Side-chain choices in a minibinder against a hemerythrin-like protein

A proline set within a helix is the landmark of this site on the hemerythrin-like domain-containing protein from Streptomyces. Around it lies a helical surface of small and nonpolar residues mixed with acids and arginines. All the structures and rankings below come from a computational model, and none is an experimental measurement.

Target sequence: MSHTMHQSDLTWELKRDHRTIQALLDRICSAGASLDQEQCVRHAADELERHAVAERRFLLPVVRCEMRDGDVLAGRLEAEYPDVLGALDGAAASAALRDTAVEGRIQGLTAAFDRHVRLCEREVFPRVCRICSEAELARLGAEFHRHAHRHHADIA

Starting minibinder, 67 residues: MSSDNLTPRELFELFLAFRARVFATFRNGGSEEGIRELLREIEANPPLRRYADYVLEAAYRKLASSR

Backbone model:
């Protein structure tokens, strides 16, 4: 029995990523065309990339392998990332040029990311929590942490 | 061999790998050989074209902002 059994599970970690990215997007809209805007847009893109890699690596295998509609559901999640992350990359380029249209672009992205969050938190995560044991979710959460800090891609 | 008809999974994997290679190339100074390899990858994988200009520009700007 691990002394760290109170560590957050995979779904808690992914929800925390969702809150981080949502907060960055909100800050971009609040900051306006300031020096912080470019930095916040690039930070949001980096966090979204890390989040997408984590979902690909730790969440989507559970969805595909354990859910009857798993291939369809995983496909819905996977289709969102190139468009959202690509649009954030484009917003980062625009912010570097001090383009005043950046806020309008980010509002559309915020709505798209909110849809992703709703799909995950209302439909996917509850089903994952019913399918996976508490210990399995904690193990995946620990692997998530090692992935975030580690120089290697391997999972123990 | 064209990758025009990628599934969402294939596009997701391809895009993430491409994006990582773009940022790594520019982190290393954007060598002529490294950039040429990225251009060959875009040519070989038409679905990447939608994102290529934005990803390349974002990577370039990230490098420039660190100065």
């Amino acid at each position: 029995m691990s002394h760290t059994m109170h560590q957050s599970d995979l779904t808690w970690e992914l929800k925390r990523d969702h809150r981080t990215i949502q907060a960055l997007l909100d800050r971009i809209c609040s900051a306006g065309a300031s020096l912080d805007q470019e930095q916040c847009v690039r930070h949001a893109a980096d966090e979204l990339e890390r989040h997408a890699v984590a979902e690909r690596r730790f969440l989507l295998p559970v969805v595909r392998c354990e859910m009857r509609d798993g291939d369809v559901l995983a496909g819905r999640l996977e289709a969102e990332y190139p468009d959202v992350l690509g649009a954030l990359d484009g917003a980062a380029a625009s912010a570097a040029l001090r383009d005043t249209a950046v806020e309008g672009r980010i509002q559309g992205l915020t709505a798209a990311f909110d849809r992703h969050v709703r799909l995950c938190e209302r439909e996917v995560f509850p089903r994952v929590c019913r399918i996976c044991s508490e210990a399995e979710l904690a193990r995946l959460g620990a692997e998530f942490h090692r992935h975030a800090h580690r120089h290697h891609a391997d999972i123990a | 061999m064209s990758s025009d008809n990628l599934t969402p999974r294939e596009l997701f994997e391809l895009f993430l790998a491409f994006r990582a290679r773009v940022f790594a190339t520019f982190r290393n100074g954007g060598s002529e050989e490294g950039i040429r390899e990225l251009l060959r990858e875009i040519e070989a994988n038409p679905p990447l074209r939608r994102y290529a200009d934005y990803v390349l520009e974002a990577a370039y700007r990230k490098l420039a902002s660190s100065r």

The binder meets the target with its first and third helices. Every substitution is in the binder, and each design is compared with the baseline, the best design up to that point.

In helix 1, E13 forms a salt bridge with target R56, while R19 pairs with target E49 and D89 and rests against L85. How does E13K+R19K rank?

Result: It ranks worse, and the model cannot place it reliably on the target. Both substitutions are suspects: K13 would face a like charge, and lysine at 19 lacks the broad guanidinium group that lets arginine span two acids.

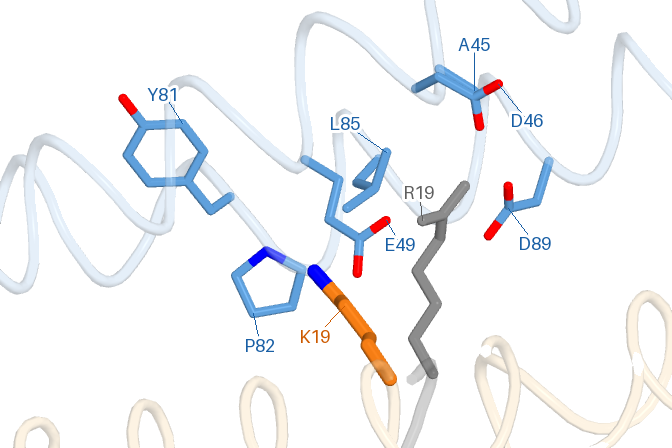
R19K overlaid on the baseline pose near target E49, L85 and D89, with the old side chain gray, the new one orange and target residues blue. In every panel, a dashed line is a polar contact in that particular model; some don't hold up in repeat predictions, and the text doesn't count them.

F15, also in helix 1, lies against target P82 and L85, whereas A20 has no consistent partner. What does F15H+A20R do?

Result: The ranking is about the same, so the baseline stays. The pose is too uncertain for contacts to explain this. Histidine may partly stand in for the phenyl ring, or R20 may offset a loss.

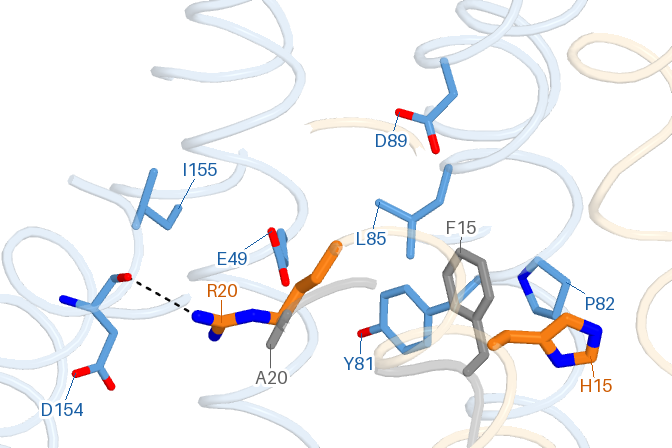
F15H+A20R, with target residues including E49, P82, L85 and D89.

In helix 3, V55 touches target D89 and S65 makes no regular contact. How does V55I+S65R compare?

Result: It ranks about level and is not kept. Neither new side chain settles against the target, and binder F12 trades its contact with target E78 for one with P82. Little seems to be gained or lost overall.

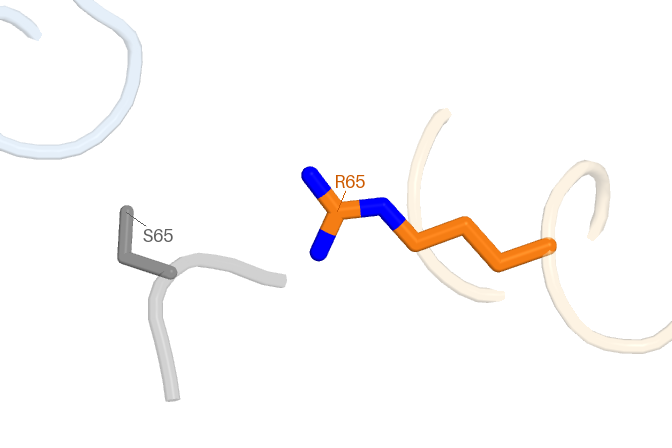
S65R, with the baseline binder overlaid on the new pose and no target residue near enough to draw.

The ring of F12 in helix 1 nestles among target A52, R56, E78 and Y81, while K62 in helix 3 only grazes target R42. What follows from F12N+K62M?

Result: This design ranks worse and has no dependable pose. A small polar asparagine probably cannot replace the ring's packing, although M62 may share responsibility.

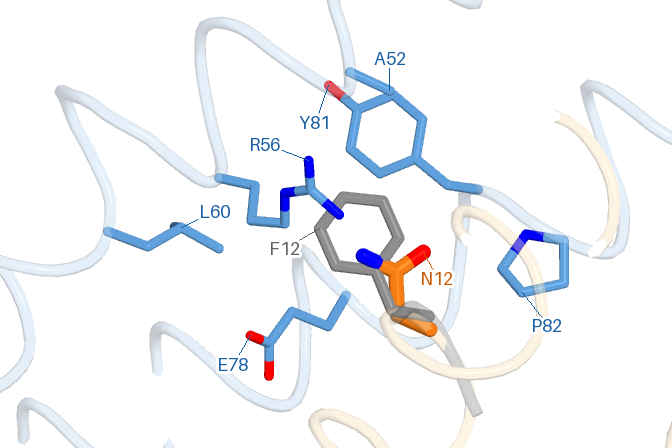
F12N overlaid on the baseline pose, among target A52, R56, E78 and Y81.

R19 reaches target E49, L85 and D89. What happens with R19V alone?

Result: Valine ranks worse, with its placement unresolved. Being short and uncharged, it presumably gives up both the salt bridges and the reach that lets arginine lie along the target leucine.

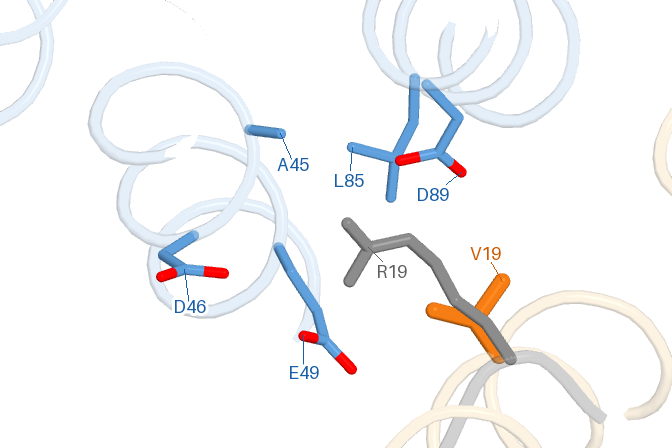
R19V overlaid on the baseline pose, near target E49, L85 and D89.

Y54 in helix 3 makes glancing contact with target G86, G90 and R105. Where does Y54A rank?

Result: It ranks far better and becomes the baseline. A54 sits against target D89. The target's glycines leave its helix backbone exposed here, so a methyl group probably allows a close approach that the bulky tyrosine obstructs.

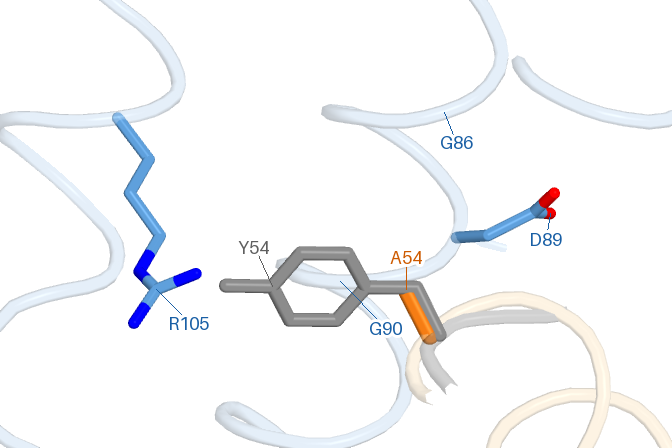
Y54A beside target G86, D89, G90 and R105.

With A54 in place, F15 still covers target P82 and L85. How does F15R fare?

Result: The design ranks far worse, and no reliable pose emerges. Proline and leucine offer a nonpolar surface, which likely cannot repay the cost of taking a charged group out of water.

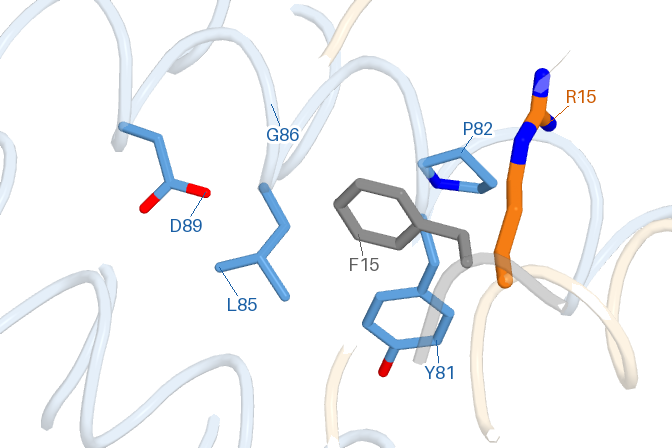
F15R overlaid on the baseline pose, near target Y81, P82 and L85.

In helix 3, Y51 packs against target P82 and D83 and hydrogen bonds to the latter, while E57 touches target A93. What is the effect of Y51N+E57M?

Result: The pair ranks far worse. N51 touches target P82 and hydrogen bonds to its backbone and to D83, and M57 still meets target A93. Elsewhere, binder P8, L16 and A54 lose their contacts with target A79, A52 and D89, respectively. Losing the ring may alter how the whole binder sits, though neither substitution is tested alone.

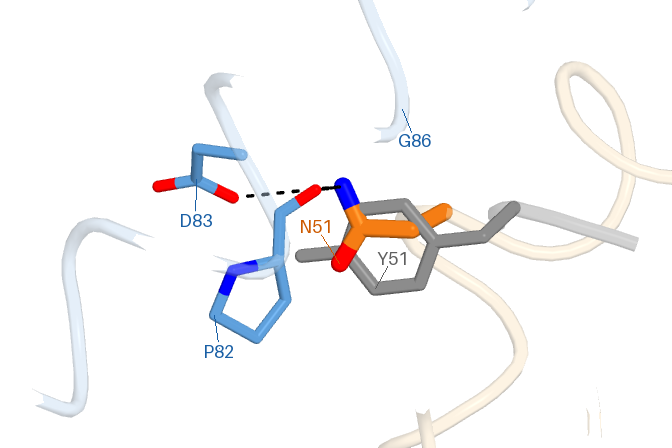
Y51N beside target P82, D83 and G86.

F15 presents a plain phenyl ring to target P82 and L85. What comes of adding a hydroxyl with F15Y?

Result: Tyrosine ranks far worse. Its pose is uncertain, so the cause can only be inferred: the hydroxyl may crowd a snug spot or be costly to bury.

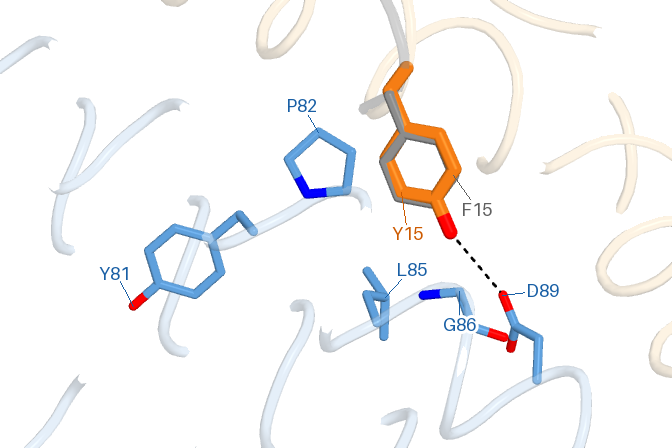
F15Y with target Y81, P82, L85, G86 and D89.

In the baseline's helix 3, R50 only brushes target D83, and R61 lies on target A96 and L97. How does R50K+R61L rank?

Result: It ranks better, and both substitutions are carried forward. K50 makes a salt bridge with target D83, while L61 covers target A93 as well as A96 and L97. Leucine plausibly suits this nonpolar patch, but the gain could come from either position.

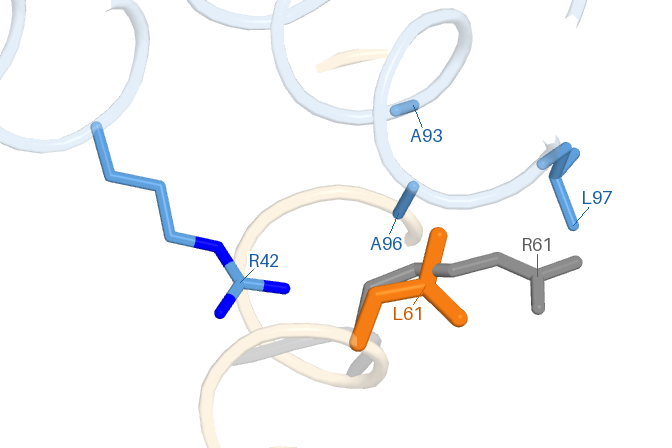
R61L near target R42, A93, A96 and L97.

R19 now runs along target E49 and L85 and forms a salt bridge with D89. What does R19W do?

Result: It ranks far worse and cannot be placed with confidence. With both a small and a large hydrophobic replacement ranking lower, the position appears to call for arginine's charge and flexible reach.

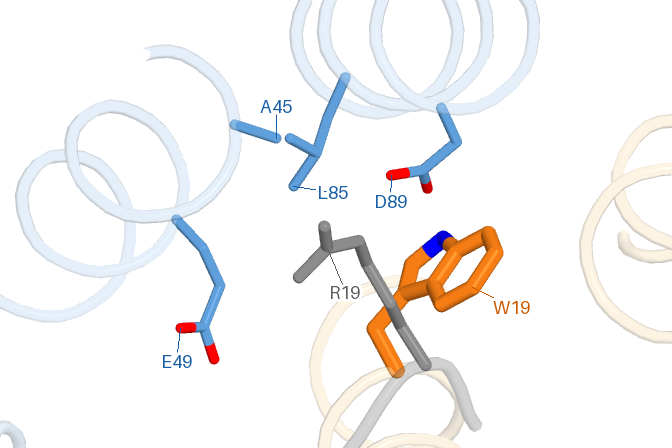
R19W overlaid on the baseline pose, near target A45, E49, L85 and D89.

The target neighbors of F12 are A52, Y81 and the oppositely charged R56 and E78. How does F12E compare with the baseline?

Result: Glutamate ranks far worse. E12 gains a salt bridge with target R56, and binder R19 regains one with target E49. However, E12 loses target A52 and, while still touching Y81, sits against the like charge of E78. The new ion pairs apparently cannot make up for repulsion and lost aromatic packing.

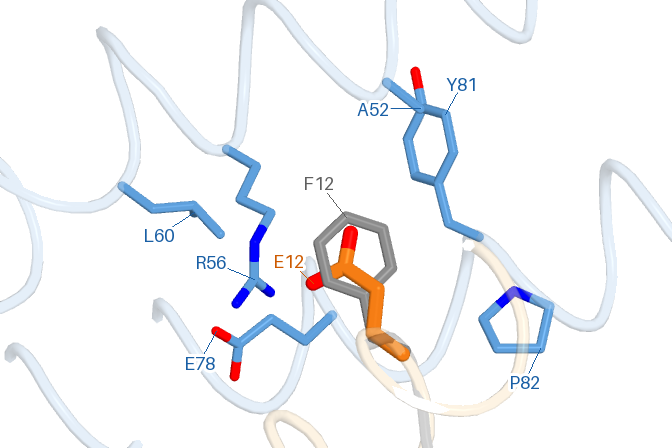
F12E among target A52, R56, E78 and Y81.

L61 spans target A93, A96 and L97. Where does L61V land?

Result: The ranking is essentially unchanged, and leucine stays. V61 reaches only target A96, while binder L16 picks up target R56. Covering the whole patch seems unnecessary.

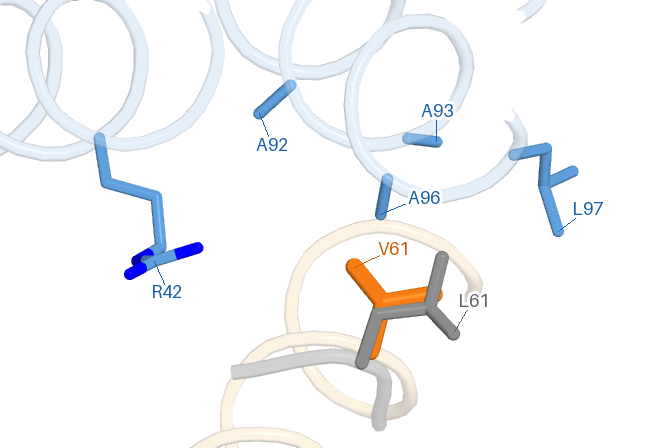
L61V near target A93, A96 and L97.

F15 rests on target P82 and L85, and S65 now hydrogen bonds to target R42. What is the outcome of F15Y+S65R?

Result: This combination ranks far worse. Y15 keeps the packing and adds a hydrogen bond to the backbone of target G86. R65 pairs with target E38 but lies against the positive R42. Since F15Y alone ranks far worse on an earlier baseline, tyrosine is the likelier cause, even though its contacts look favorable.

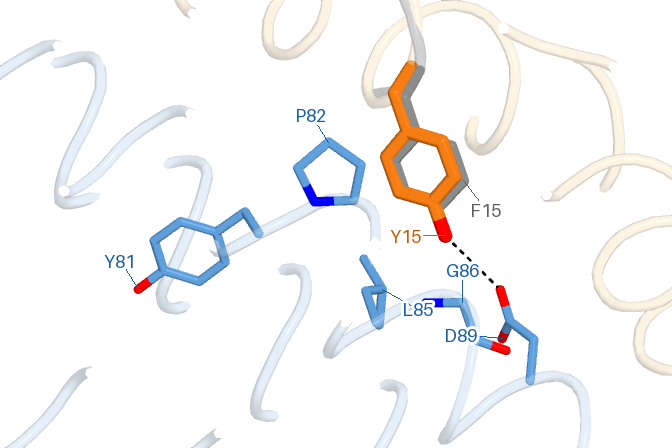
F15Y beside target P82, L85 and G86.

Two helix 3 lysines form salt bridges in the baseline, K50 with target D83 and K62 with target D46. How does K50N+K62D fare?

Result: It ranks far worse. N50 finds no stable partner, and D62 pairs with target R42 instead. Binder L16 and Y51 also lose their packing against target A52 and D83, respectively. Removing positive charge opposite an acid-rich surface is a likely cost, but the two effects cannot be separated.

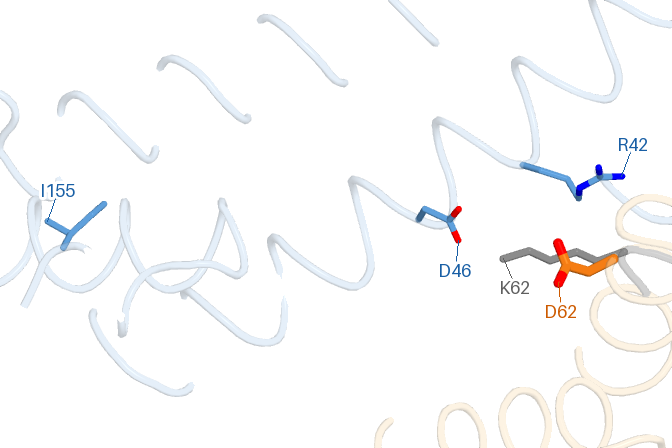
K62D with target R42, D46 and I155.

E13 both leans on target R56 and pairs with its charge. What happens with E13L?

Result: The design ranks far worse, without a trustworthy pose. Leucine is similar in size but has no carboxylate, which suggests that the salt bridge is what matters here.

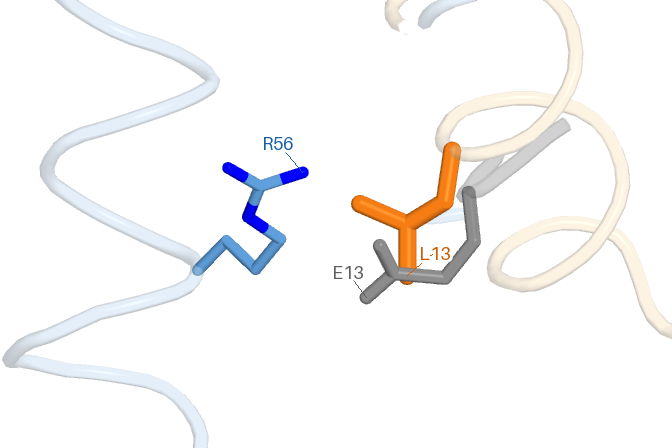
E13L overlaid on the baseline pose beside target R56.

E13 pairs with target R56, and K50 with target D83. How does E13D+K50R, which preserves both charges, rank?

Result: It ranks worse, although both salt bridges survive. Binder R9 gains a backbone hydrogen bond with target E78, but binder K62 and S65 lose their links to target D46 and R42. Keeping the ion pairs with side chains of different length may shift the binder at the expense of distant contacts.

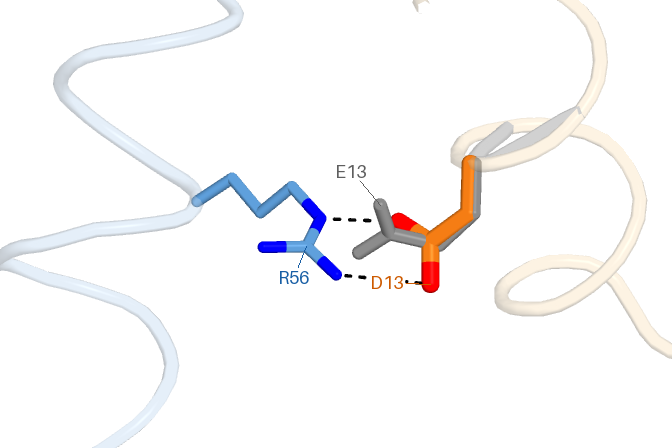
E13D beside target R56.

R9 in helix 1 touches target E78 and the like-charged R64, while E57 rests on target A93. What does R9H+E57W bring?

Result: This design ranks better and becomes the baseline. H9 packs against target R64 and E78 and hydrogen bonds to both, whereas W57 only skims target A93. The contacts point to relieved repulsion and new hydrogen bonds at position 9, though tryptophan may contribute.

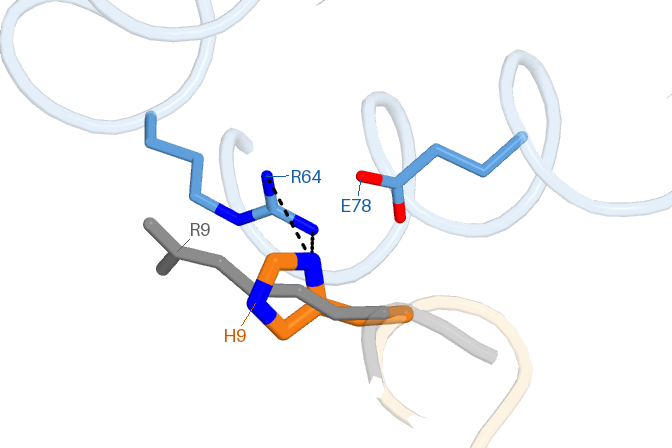
R9H with target R64 and E78.

E13 now pairs with target R56 while lying near the like charge of E78, and K62 leans on target R42. How does E13Q+K62Y compare?

Result: It ranks far worse. Q13 hardly reaches target R56, while Y62 keeps the contact with target R42. As with E13L, the missing salt bridge is the probable cause, although a cost from Y62 is not excluded.

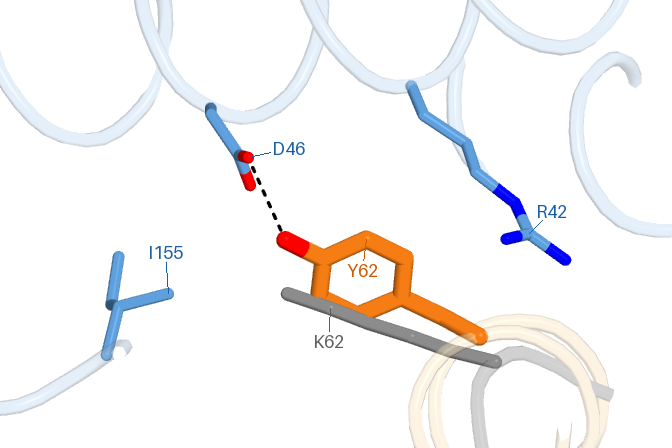
K62Y with target R42, D46 and I155.

The best design overall carries R9H+R50K+Y54A+E57W+R61L. It ranks far better than the start, and its interface is predicted with confidence.

Final sequence: MSSDNLTPHELFELFLAFRARVFATFRNGGSEEGIRELLREIEANPPLRKYADAVLWAAYLKLASSR

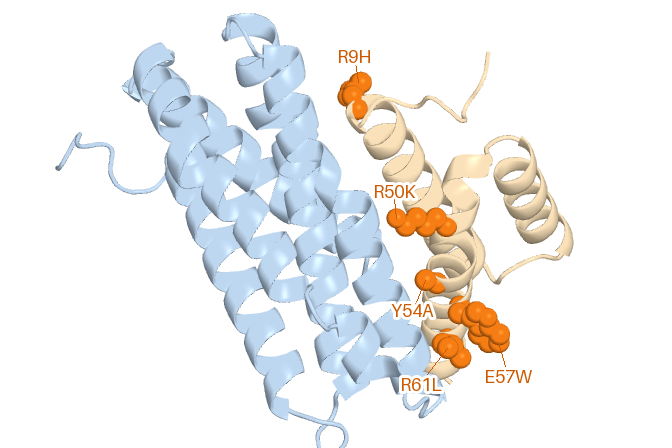
The final complex, with the target pale blue, the binder pale orange and the side chains that differ from the start as orange spheres.

On binder helix 1, the predictions favor an aromatic center flanked by matched charges. F12 fills the space among target A52, R56, E78 and Y81, and F15 covers target P82 and L85. Beside them, glutamate at 13 pairs with target R56 and arginine at 19 with target D89. Histidine at 9, tested only alongside W57, appears to suit target R64 and E78.

On helix 3, the clearest predicted preference is for a small residue at 54, where alanine fits against target D89. The best-ranked arrangement also has K50 and Y51 at target D83, and a nonpolar residue at 61 facing target A96, with leucine and valine about equal.

The predictions argue against tyrosine's bulk at 54, an acid at 12, uncharged replacements at 13 or 19, and arginine or tyrosine at 15, where only histidine, paired with A20R, ranks level. They also favor preserving the existing fit over adding polar contacts, since several designs gain a hydrogen bond or salt bridge and still rank far worse.